The target is the human U11/U12 small nuclear ribonucleoprotein 25 kDa protein.

Target sequence: MDVFQEGLAMVVQDPLLCDLPIQVTLEEVNSQIALEYGQAMTVRVCKMDGEVMPVVVVQSATVLDLKKAIQRYVQLKQEREGGIQHISWSYVWRTYHLTSAGEKLTEDRKKLRDYGIRNRDEVSFIKKLRQK

Starting binder sequence: GGHHGSMSPAEKRRTILYLEAARFRLMRIERRLEAEPSPESREELAVVRRKIRRIRRLLRQVRAQ

Predicted starting complex, target first:
């Protein structure tokens, strides 16, 4: 067994580090750094099935930035779990509003903080009324 | 290298990123333990510092490949 691979395995299995994905991306590393220096926040995005996605965005993030971050989070999770699910994000955003504290986040260019969204706040999906 | 003992460039990059992320987290824990000294935190600090040294060694090894 390679000494390097044994050392890497010890790091991967460490209780302080075991939740850190081996296939971590540069974006994830930069997000952790930004969180530690207070330049980012975690938004708790609640799926309709009750699963909560801890999505990291910069403090000055817009609604559009959050949508992109949700897409990256979901795609990365699927790649790591080995699943093949094809998600039409155009369908998702055409079908659902994001909502926080009863307010729909309808303005893509508006900042999350201008909606009052702060670190660890919840955002969920609500189905749009049919458009005619 | 064509045998399974070598890393592709993409694997190498991901491994470096992972080890850097791990080191950063342990250094944050180290700073927290240094700020709250106790007999328990002194012992934990020594363990954390050994883990940081191991990660630094692994980073040197992977970068040399």

All structures and outcomes here are computed predictions, and none has been confirmed by experiment.

## Mutant 1

Problem: Binder His4, in a loop, has no steady contact, while Ala21 in helix 1 touches target Leu20. Do histidine 4 to leucine and alanine 21 to leucine reduce affinity?

Solution: No, they raise predicted affinity, making this the running best. Leu4 meets target Phe4, and Leu21 adds target Gln32. Either leucine may help by burying more surface.

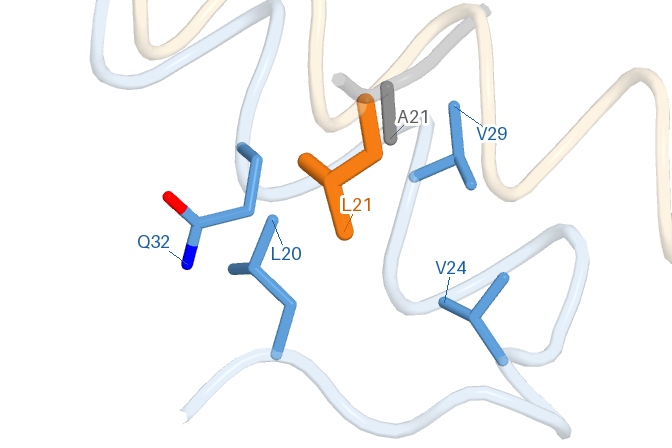
Alanine 21 to leucine beside target Leu20 and Gln32, with the old side chain gray, the new one orange and target residues blue. These views use one predicted model apiece and draw its polar contacts as dashes; the text follows the consensus of the predictions, so the two can differ.

## Mutant 2

Problem: In binder helix 1, Leu26 touches target Leu16 and Leu17, and Ile29 touches target Leu16. What happens to affinity with leucine 26 to tyrosine and isoleucine 29 to valine?

Solution: Predicted affinity falls. Tyr26 adds a hydrogen bond to target Asp14, but Val29 only grazes target Leu16, and binder Tyr18 loses target Leu8 and Val11. The lost hydrophobic packing may outweigh the new bond.

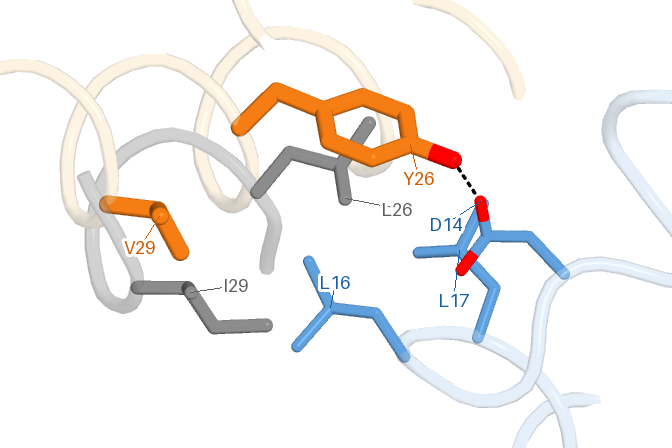
Leucine 26 to tyrosine and isoleucine 29 to valine, near target Asp14, Leu16 and Leu17.

## Mutant 3

Problem: Binder Gly2 and Lys12 lack steady contacts, while Phe24 in helix 1 meets target Ile33 and Tyr37. With glycine 2 to leucine, lysine 12 to arginine and phenylalanine 24 to isoleucine, does the mutant bind more tightly than the running best?

Solution: No, it is predicted to bind about as tightly. Leu2 brushes target Phe4 and Gln5, and Arg12 stays unengaged. Ile24 keeps only target Ile33, suggesting the aromatic ring is dispensable.

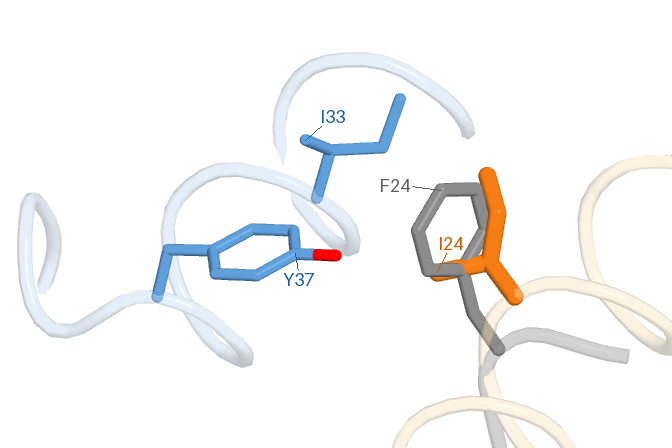
Phenylalanine 24 to isoleucine, near target Ile33 and Tyr37.

## Mutant 4

Problem: In binder helix 1, Arg14 grazes target Ile22 and Val24, and Tyr18 sits among target Leu8, Val11, Val12, Pro21 and Ile22. Binder Arg25 forms a salt bridge with target Asp19 and hydrogen-bonds to the target's Leu16 backbone. How do arginine 14 to tyrosine, tyrosine 18 to valine and arginine 25 to valine affect binding strength?

Solution: Predicted binding strength decreases sharply, and no reliable bound arrangement emerges. Valine probably replaces neither tyrosine's bulk nor arginine's charge, though the substitutions cannot be judged separately.

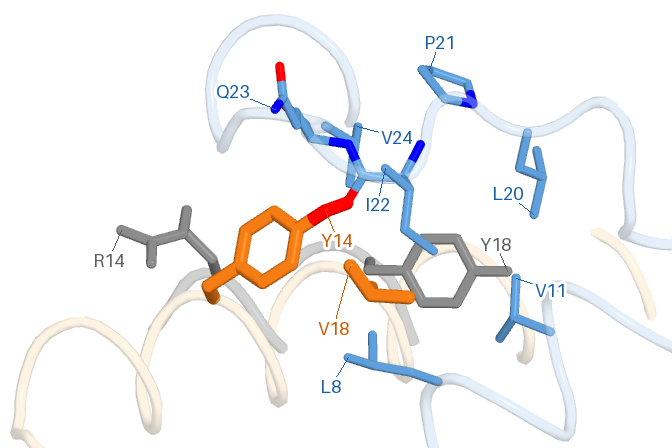
Tyrosine 18 to valine and arginine 14 to tyrosine, with target Leu8, Val11 and Ile22.

## Mutant 5

Problem: Binder Arg14 skims target Ile22 and Val24, while Ile55 in helix 2 touches target Val11. What do arginine 14 to glutamine and isoleucine 55 to valine do to the strength of the complex?

Solution: They strengthen the modelled complex slightly, and both join the running best. Val55 keeps target Val11. Gln14 touches target Gln23 and hydrogen-bonds to the target's Ile22 backbone, which might contribute, though neither substitution is tested alone.

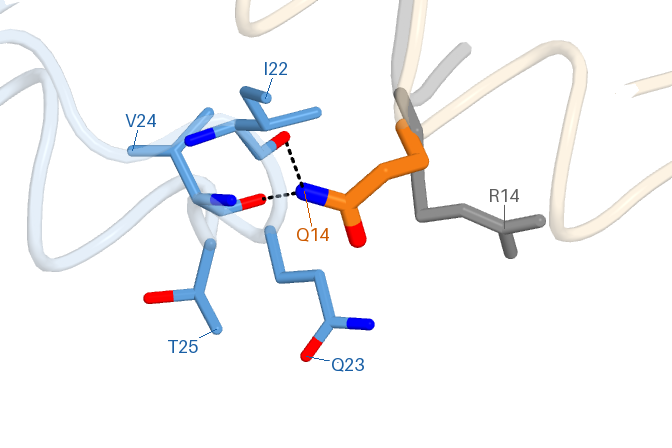
Arginine 14 to glutamine, near target Ile22 and Gln23.

## Mutant 6

Problem: Binder Gly2 has no steady partner, and Tyr18 occupies the hydrophobic patch around target Val11 and Ile22. What happens to binding with glycine 2 to proline and tyrosine 18 to phenylalanine?

Solution: It is expected to stay put. Pro2 reaches target Gln5 and Leu8 without evident benefit. Phe18 retains tyrosine's contacts, suggesting the ring matters more than the hydroxyl.

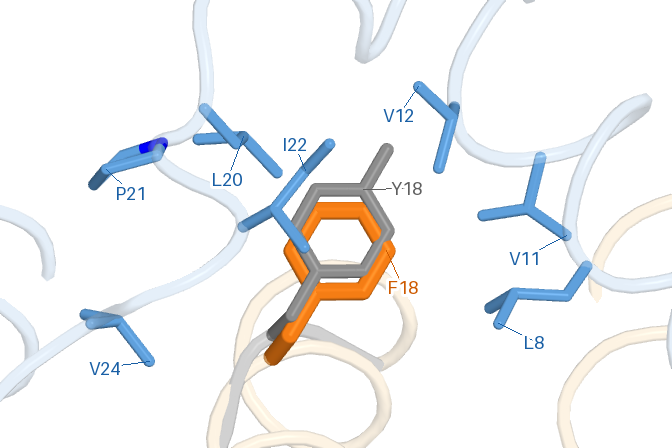
Tyrosine 18 to phenylalanine, near target Leu8, Val11 and Ile22.

## Mutant 7

Problem: Binder Gly2 is unengaged, Tyr18 covers the patch including target Leu8, and Leu58 in helix 2 touches target Phe4 and Gly7. Do glycine 2 to serine, tyrosine 18 to tryptophan and leucine 58 to phenylalanine reduce affinity?

Solution: Yes, they reduce predicted affinity. Ser2 grazes target Asp2. Trp18 hydrogen-bonds to the target's Pro21 backbone but leaves target Leu8, while Phe58 adds target Leu8 and Val11. The larger rings may crowd this patch.

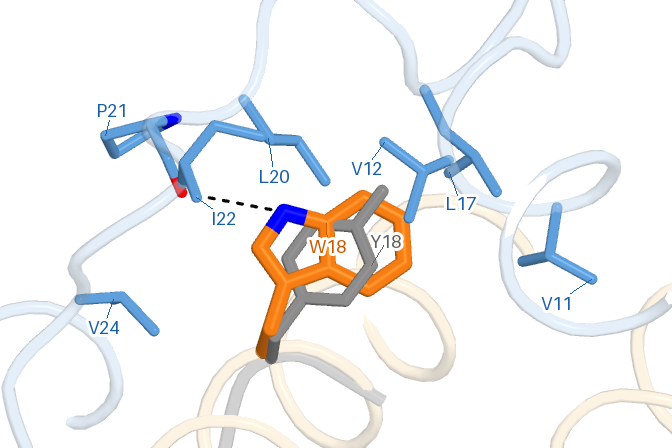
Tyrosine 18 to tryptophan, near target Val11, Leu17 and Pro21.

## Mutant 8

Problem: Binder Arg25 engages target Leu16, Leu17, Asp19 and Leu20, while Val48 in helix 2 brushes target Leu16. What happens to affinity with arginine 25 to phenylalanine and valine 48 to phenylalanine?

Solution: Predicted affinity falls steeply, and the binder cannot be placed with confidence. Losing arginine's salt bridge and hydrogen bond is a plausible cause, although bulk at binder position 48 could also interfere.

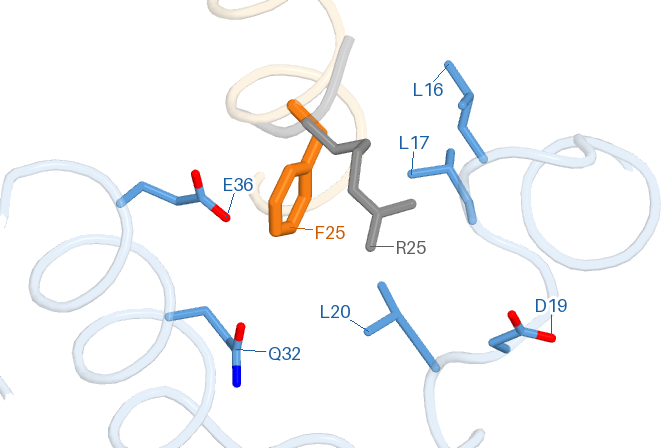
Arginine 25 to phenylalanine, with target Leu16, Leu17 and Asp19.

## Mutant 9

Problem: In the binder's loop, Leu4 rests on target Phe4, which binder Met7 only grazes. Binder Leu17, in helix 1, touches target Thr25, Leu26 and Val29. Do leucine 4 to isoleucine, methionine 7 to valine and leucine 17 to phenylalanine give tighter binding than the running best?

Solution: No, predicted binding is looser. Ile4 releases target Phe4, Val7 takes it up, and Phe17 adds target Val24. Binder Phe24 and Leu26 lose contacts, so helix 1 may sit less well.

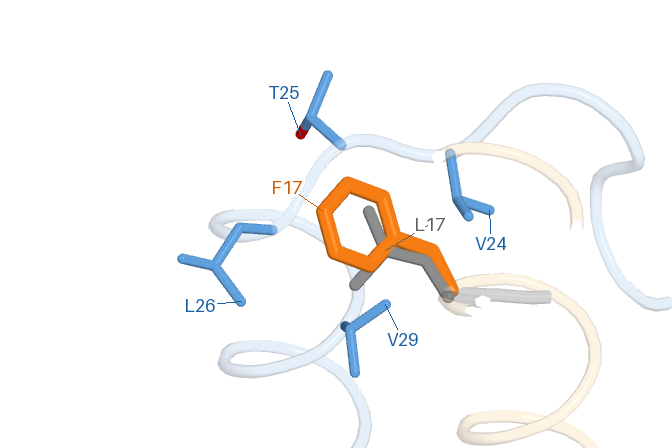
Leucine 17 to phenylalanine, near target Val24, Leu26 and Val29.

## Mutant 10

Problem: Binder His3, in the loop, hydrogen-bonds to target Asp2, and Arg28 in helix 1 forms a salt bridge with target Glu36. What is the impact of histidine 3 to serine and arginine 28 to glutamine on binding strength?

Solution: Computed binding strength is essentially unaffected. Ser3 meets target Met1 and Gln5. Gln28 hydrogen-bonds to target Glu36, which gains a possibly compensating salt bridge from binder Arg31.

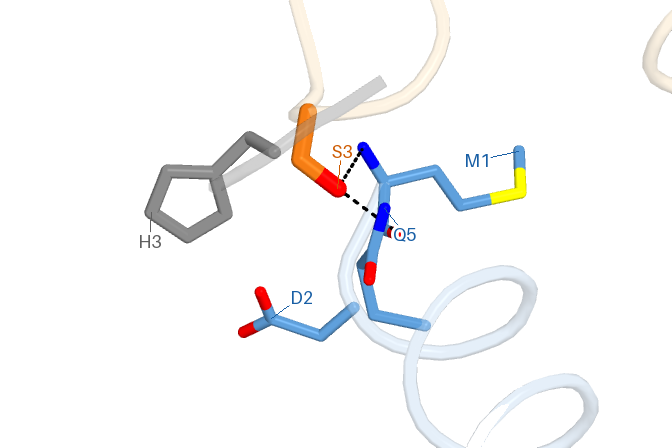
Histidine 3 to serine, near target Met1, Asp2 and Gln5.

## Mutant 11

Problem: Binder Gly2 lacks a stable contact, and Gln61 in helix 2 touches target Phe4. What do glycine 2 to valine and glutamine 61 to phenylalanine do to the strength of the complex?

Solution: Nothing notable is predicted. Val2 touches target Leu8, its backbone hydrogen-bonds to target Gln5, and Phe61 keeps target Phe4. These peripheral contacts seem to add little.

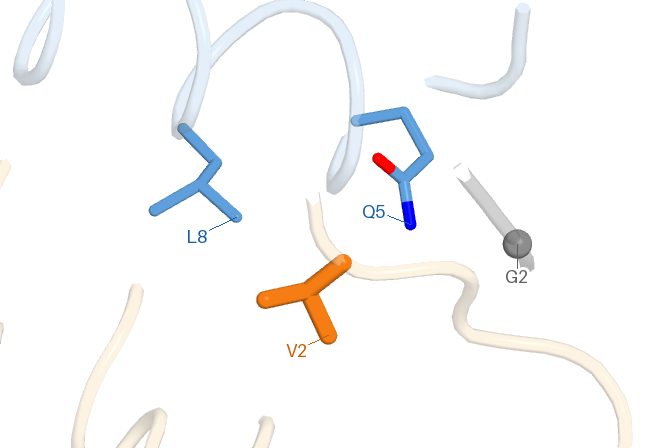
Glycine 2 to valine near target Gln5 and Leu8, with the old binder overlaid on the new pose.

## Mutant 12

Problem: Binder Gln14 hydrogen-bonds to the target's Ile22 backbone, and binder Tyr18 fills the neighbouring hydrophobic patch. What happens to binding with glutamine 14 to asparagine and tyrosine 18 to phenylalanine?

Solution: Predicted binding stays about level. Asn14 bonds to the backbone of target Ile22 and Val24, while Phe18 keeps the patch apart from target Leu20. Preserving an amide and a ring apparently suffices.

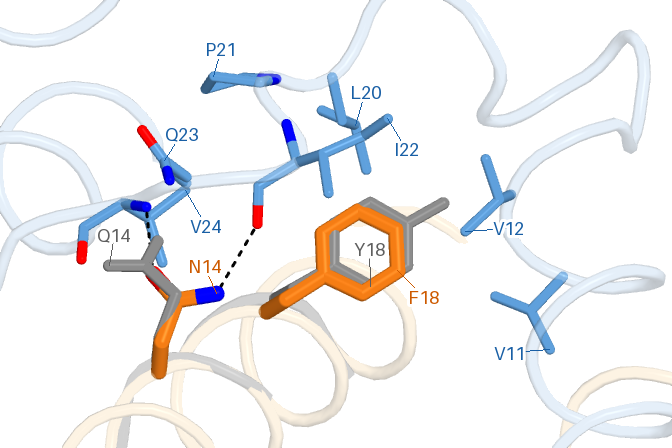
Tyrosine 18 to phenylalanine and glutamine 14 to asparagine, near target Val11, Ile22 and Val24.

## Mutant 13

Problem: Binder Phe24 lies against target Ile33, Glu36 and Tyr37, and binder Gln61 against target Phe4. Do phenylalanine 24 to valine and glutamine 61 to tyrosine reduce affinity?

Solution: No, they leave predicted affinity much as it is. Val24 switches to target Gln32, and Tyr61 retains target Phe4. Both positions appear tolerant of different sizes.

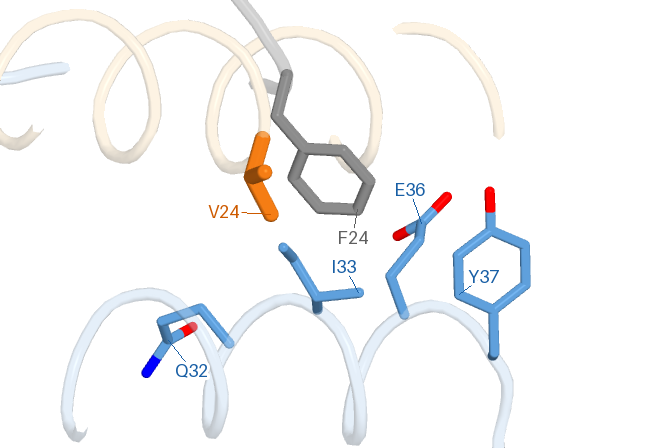
Phenylalanine 24 to valine, near target Gln32, Ile33 and Tyr37.

## Mutant 14

Problem: Binder His3 bonds to target Asp2, and Phe24 touches target Ile33, Glu36 and Tyr37. Binder Arg54, in helix 2, lies on target Met10 and Val11. What happens to affinity with histidine 3 to serine, phenylalanine 24 to isoleucine and arginine 54 to leucine?

Solution: Predicted affinity rises greatly, and all three enter the running best. Ser3 hydrogen-bonds through its backbone to target Asp2, Ile24 meets target Gln32 and Glu36, and Leu54 keeps arginine's partners. Binder Leu21 gains target Pro21 and Val24. Leucine plausibly suits those nonpolar partners better than arginine, and helix 1 may settle more snugly, but no substitution is isolated.

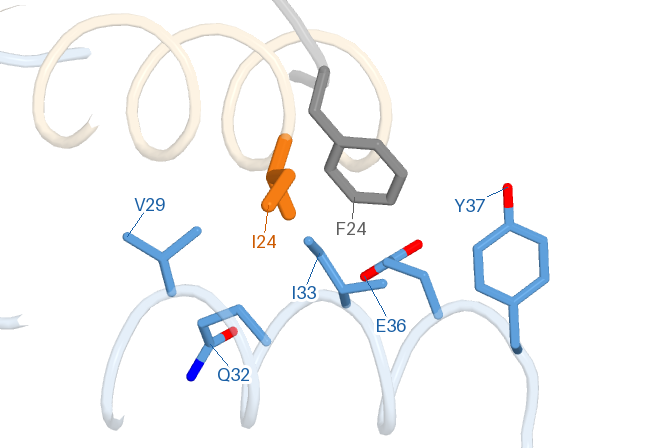
Phenylalanine 24 to isoleucine, near target Gln32, Ile33 and Glu36.

## Mutant 15

Problem: Binder Ser3 bonds to target Asp2. In binder helix 1, Thr15 touches target Leu8, and Arg31 pairs with target Glu36. With serine 3 to histidine, threonine 15 to tryptophan and arginine 31 to valine, does the mutant bind more tightly than the running best?

Solution: No, it is predicted to bind far less tightly. His3 still bonds to target Asp2, but Val31 loses the salt bridge. Trp15 spreads over target Leu8, Val12 and Ile22, perhaps displacing binder Tyr18, which loses target Leu8 and Val11.

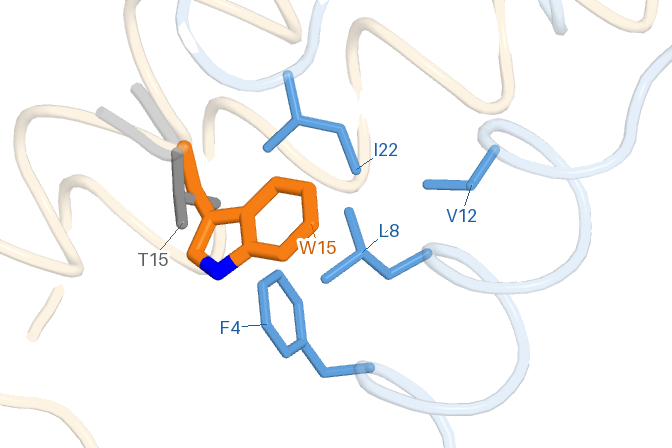
Threonine 15 to tryptophan, near target Leu8, Val12 and Ile22.

## Mutant 16

Problem: Binder Arg28 hydrogen-bonds to target Gln32 and pairs with target Glu36, while Gln61 touches target Phe4. What is the impact of arginine 28 to glutamine and glutamine 61 to methionine on binding strength?

Solution: Modelled binding strength decreases. Met61 keeps target Phe4, while Gln28 makes only a hydrogen bond to target Glu36. Unlike in mutant 10, binder Arg31 already pairs with that glutamate, so it may offer no fresh compensation.

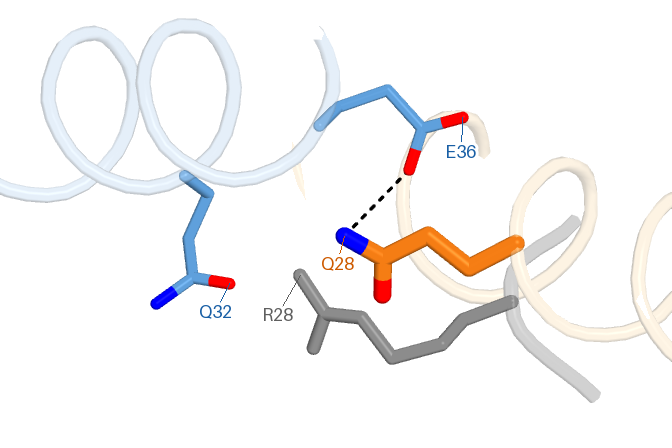
Arginine 28 to glutamine, near target Gln32 and Glu36.

## Mutant 17

Problem: In binder helix 2, Pro39 has no steady contact, and Gln61 touches target Phe4. What do proline 39 to alanine and glutamine 61 to methionine do to the strength of the complex?

Solution: Its computed strength hardly changes. Ala39 remains unengaged, and Met61 keeps target Phe4. Methionine seems tolerated, pointing to binder position 28 as the likelier source of the previous loss.

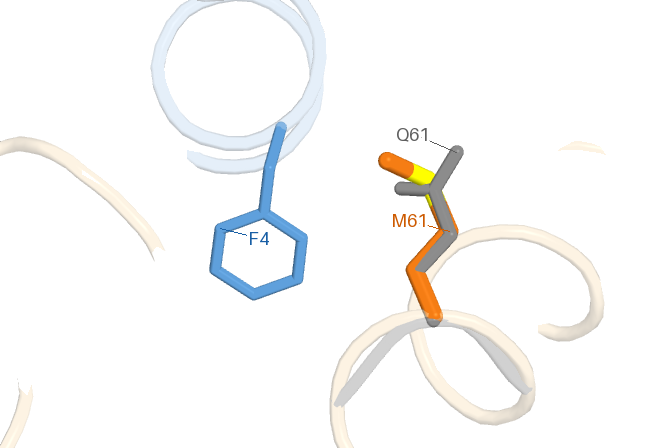
Glutamine 61 to methionine, near target Phe4.

## Mutant 18

Problem: In binder helix 1, Ala22 and Arg25 both touch target Leu17, and the arginine also bonds to target Leu16 and Asp19. What happens to binding with alanine 22 to isoleucine and arginine 25 to serine?

Solution: It is expected to go down sharply, and the binder's placement becomes uncertain. Short, uncharged serine probably cannot replace arginine, and isoleucine may overfill alanine's space.

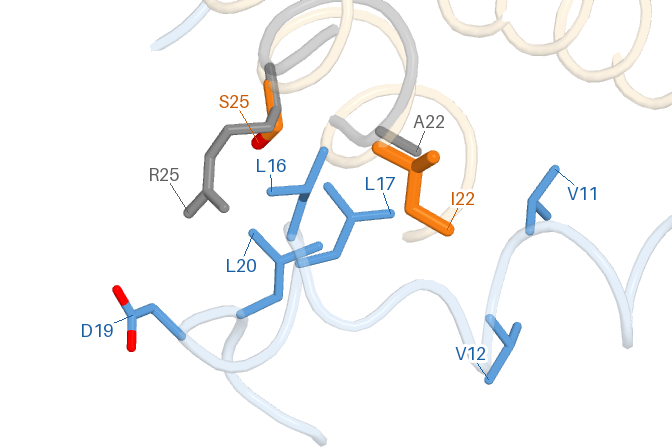
Alanine 22 to isoleucine and arginine 25 to serine, with target Leu16, Leu17 and Asp19.

## Mutant 19

Problem: Binder Thr15 touches target Leu8, and Leu21 nestles against target Leu20, Pro21 and Val24. Do threonine 15 to valine and leucine 21 to valine reduce affinity?

Solution: Yes, they greatly reduce predicted affinity. Val15 keeps target Leu8, while Val21 trades target Pro21 for Val29. Binder Gln14 and Arg28 lose hydrogen bonds to target Ile22 and Gln32, respectively. Helix 1 may shift, but the contacts do not fully explain so large a drop.

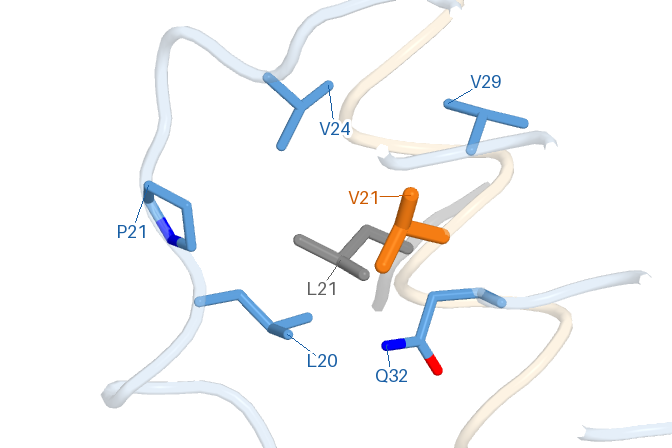
Leucine 21 to valine, near target Leu20, Pro21 and Val29.

## What the target wants

The overall best is mutant 14, which also carries the substitutions of mutants 1 and 5 and is predicted to bind far better than the starting binder.

Final sequence: GGSLGSMSPAEKRQTILYLELARIRLMRIERRLEAEPSPESREELAVVRRKIRLVRRLLRQVRAQ

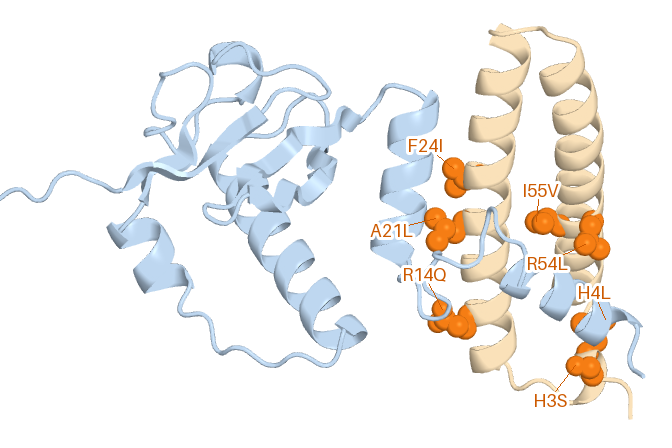
The final complex, with the target pale blue, the binder pale orange and side chains that differ from the start as orange spheres.

The predictions favor a hydrophobic binder face edged with polar anchors. Tyrosine or phenylalanine at binder position 18 covers target Leu8, Val11, Val12 and Ile22, and leucine at binder position 21 fits target Leu20, Pro21 and Val24. Binder Leu54 and Val55 meet the target's Met10 and Val11 surface, while binder Leu4, Leu58 and Val62 surround target Phe4.

Among polar residues, the predictions favor an amide at binder position 14 for the target's Ile22 backbone, binder Arg28 and Arg31 for target Glu36, and binder Arg25 for target Asp19. Every mutant lacking Arg25 fares far worse, although each carries other substitutions too.

Binder positions 2, 24 and 61 appear permissive. The predictions disfavor combinations that put tryptophan at binder position 15 or 18, enlarge binder Ala22, or shorten binder Leu21 or Ile29.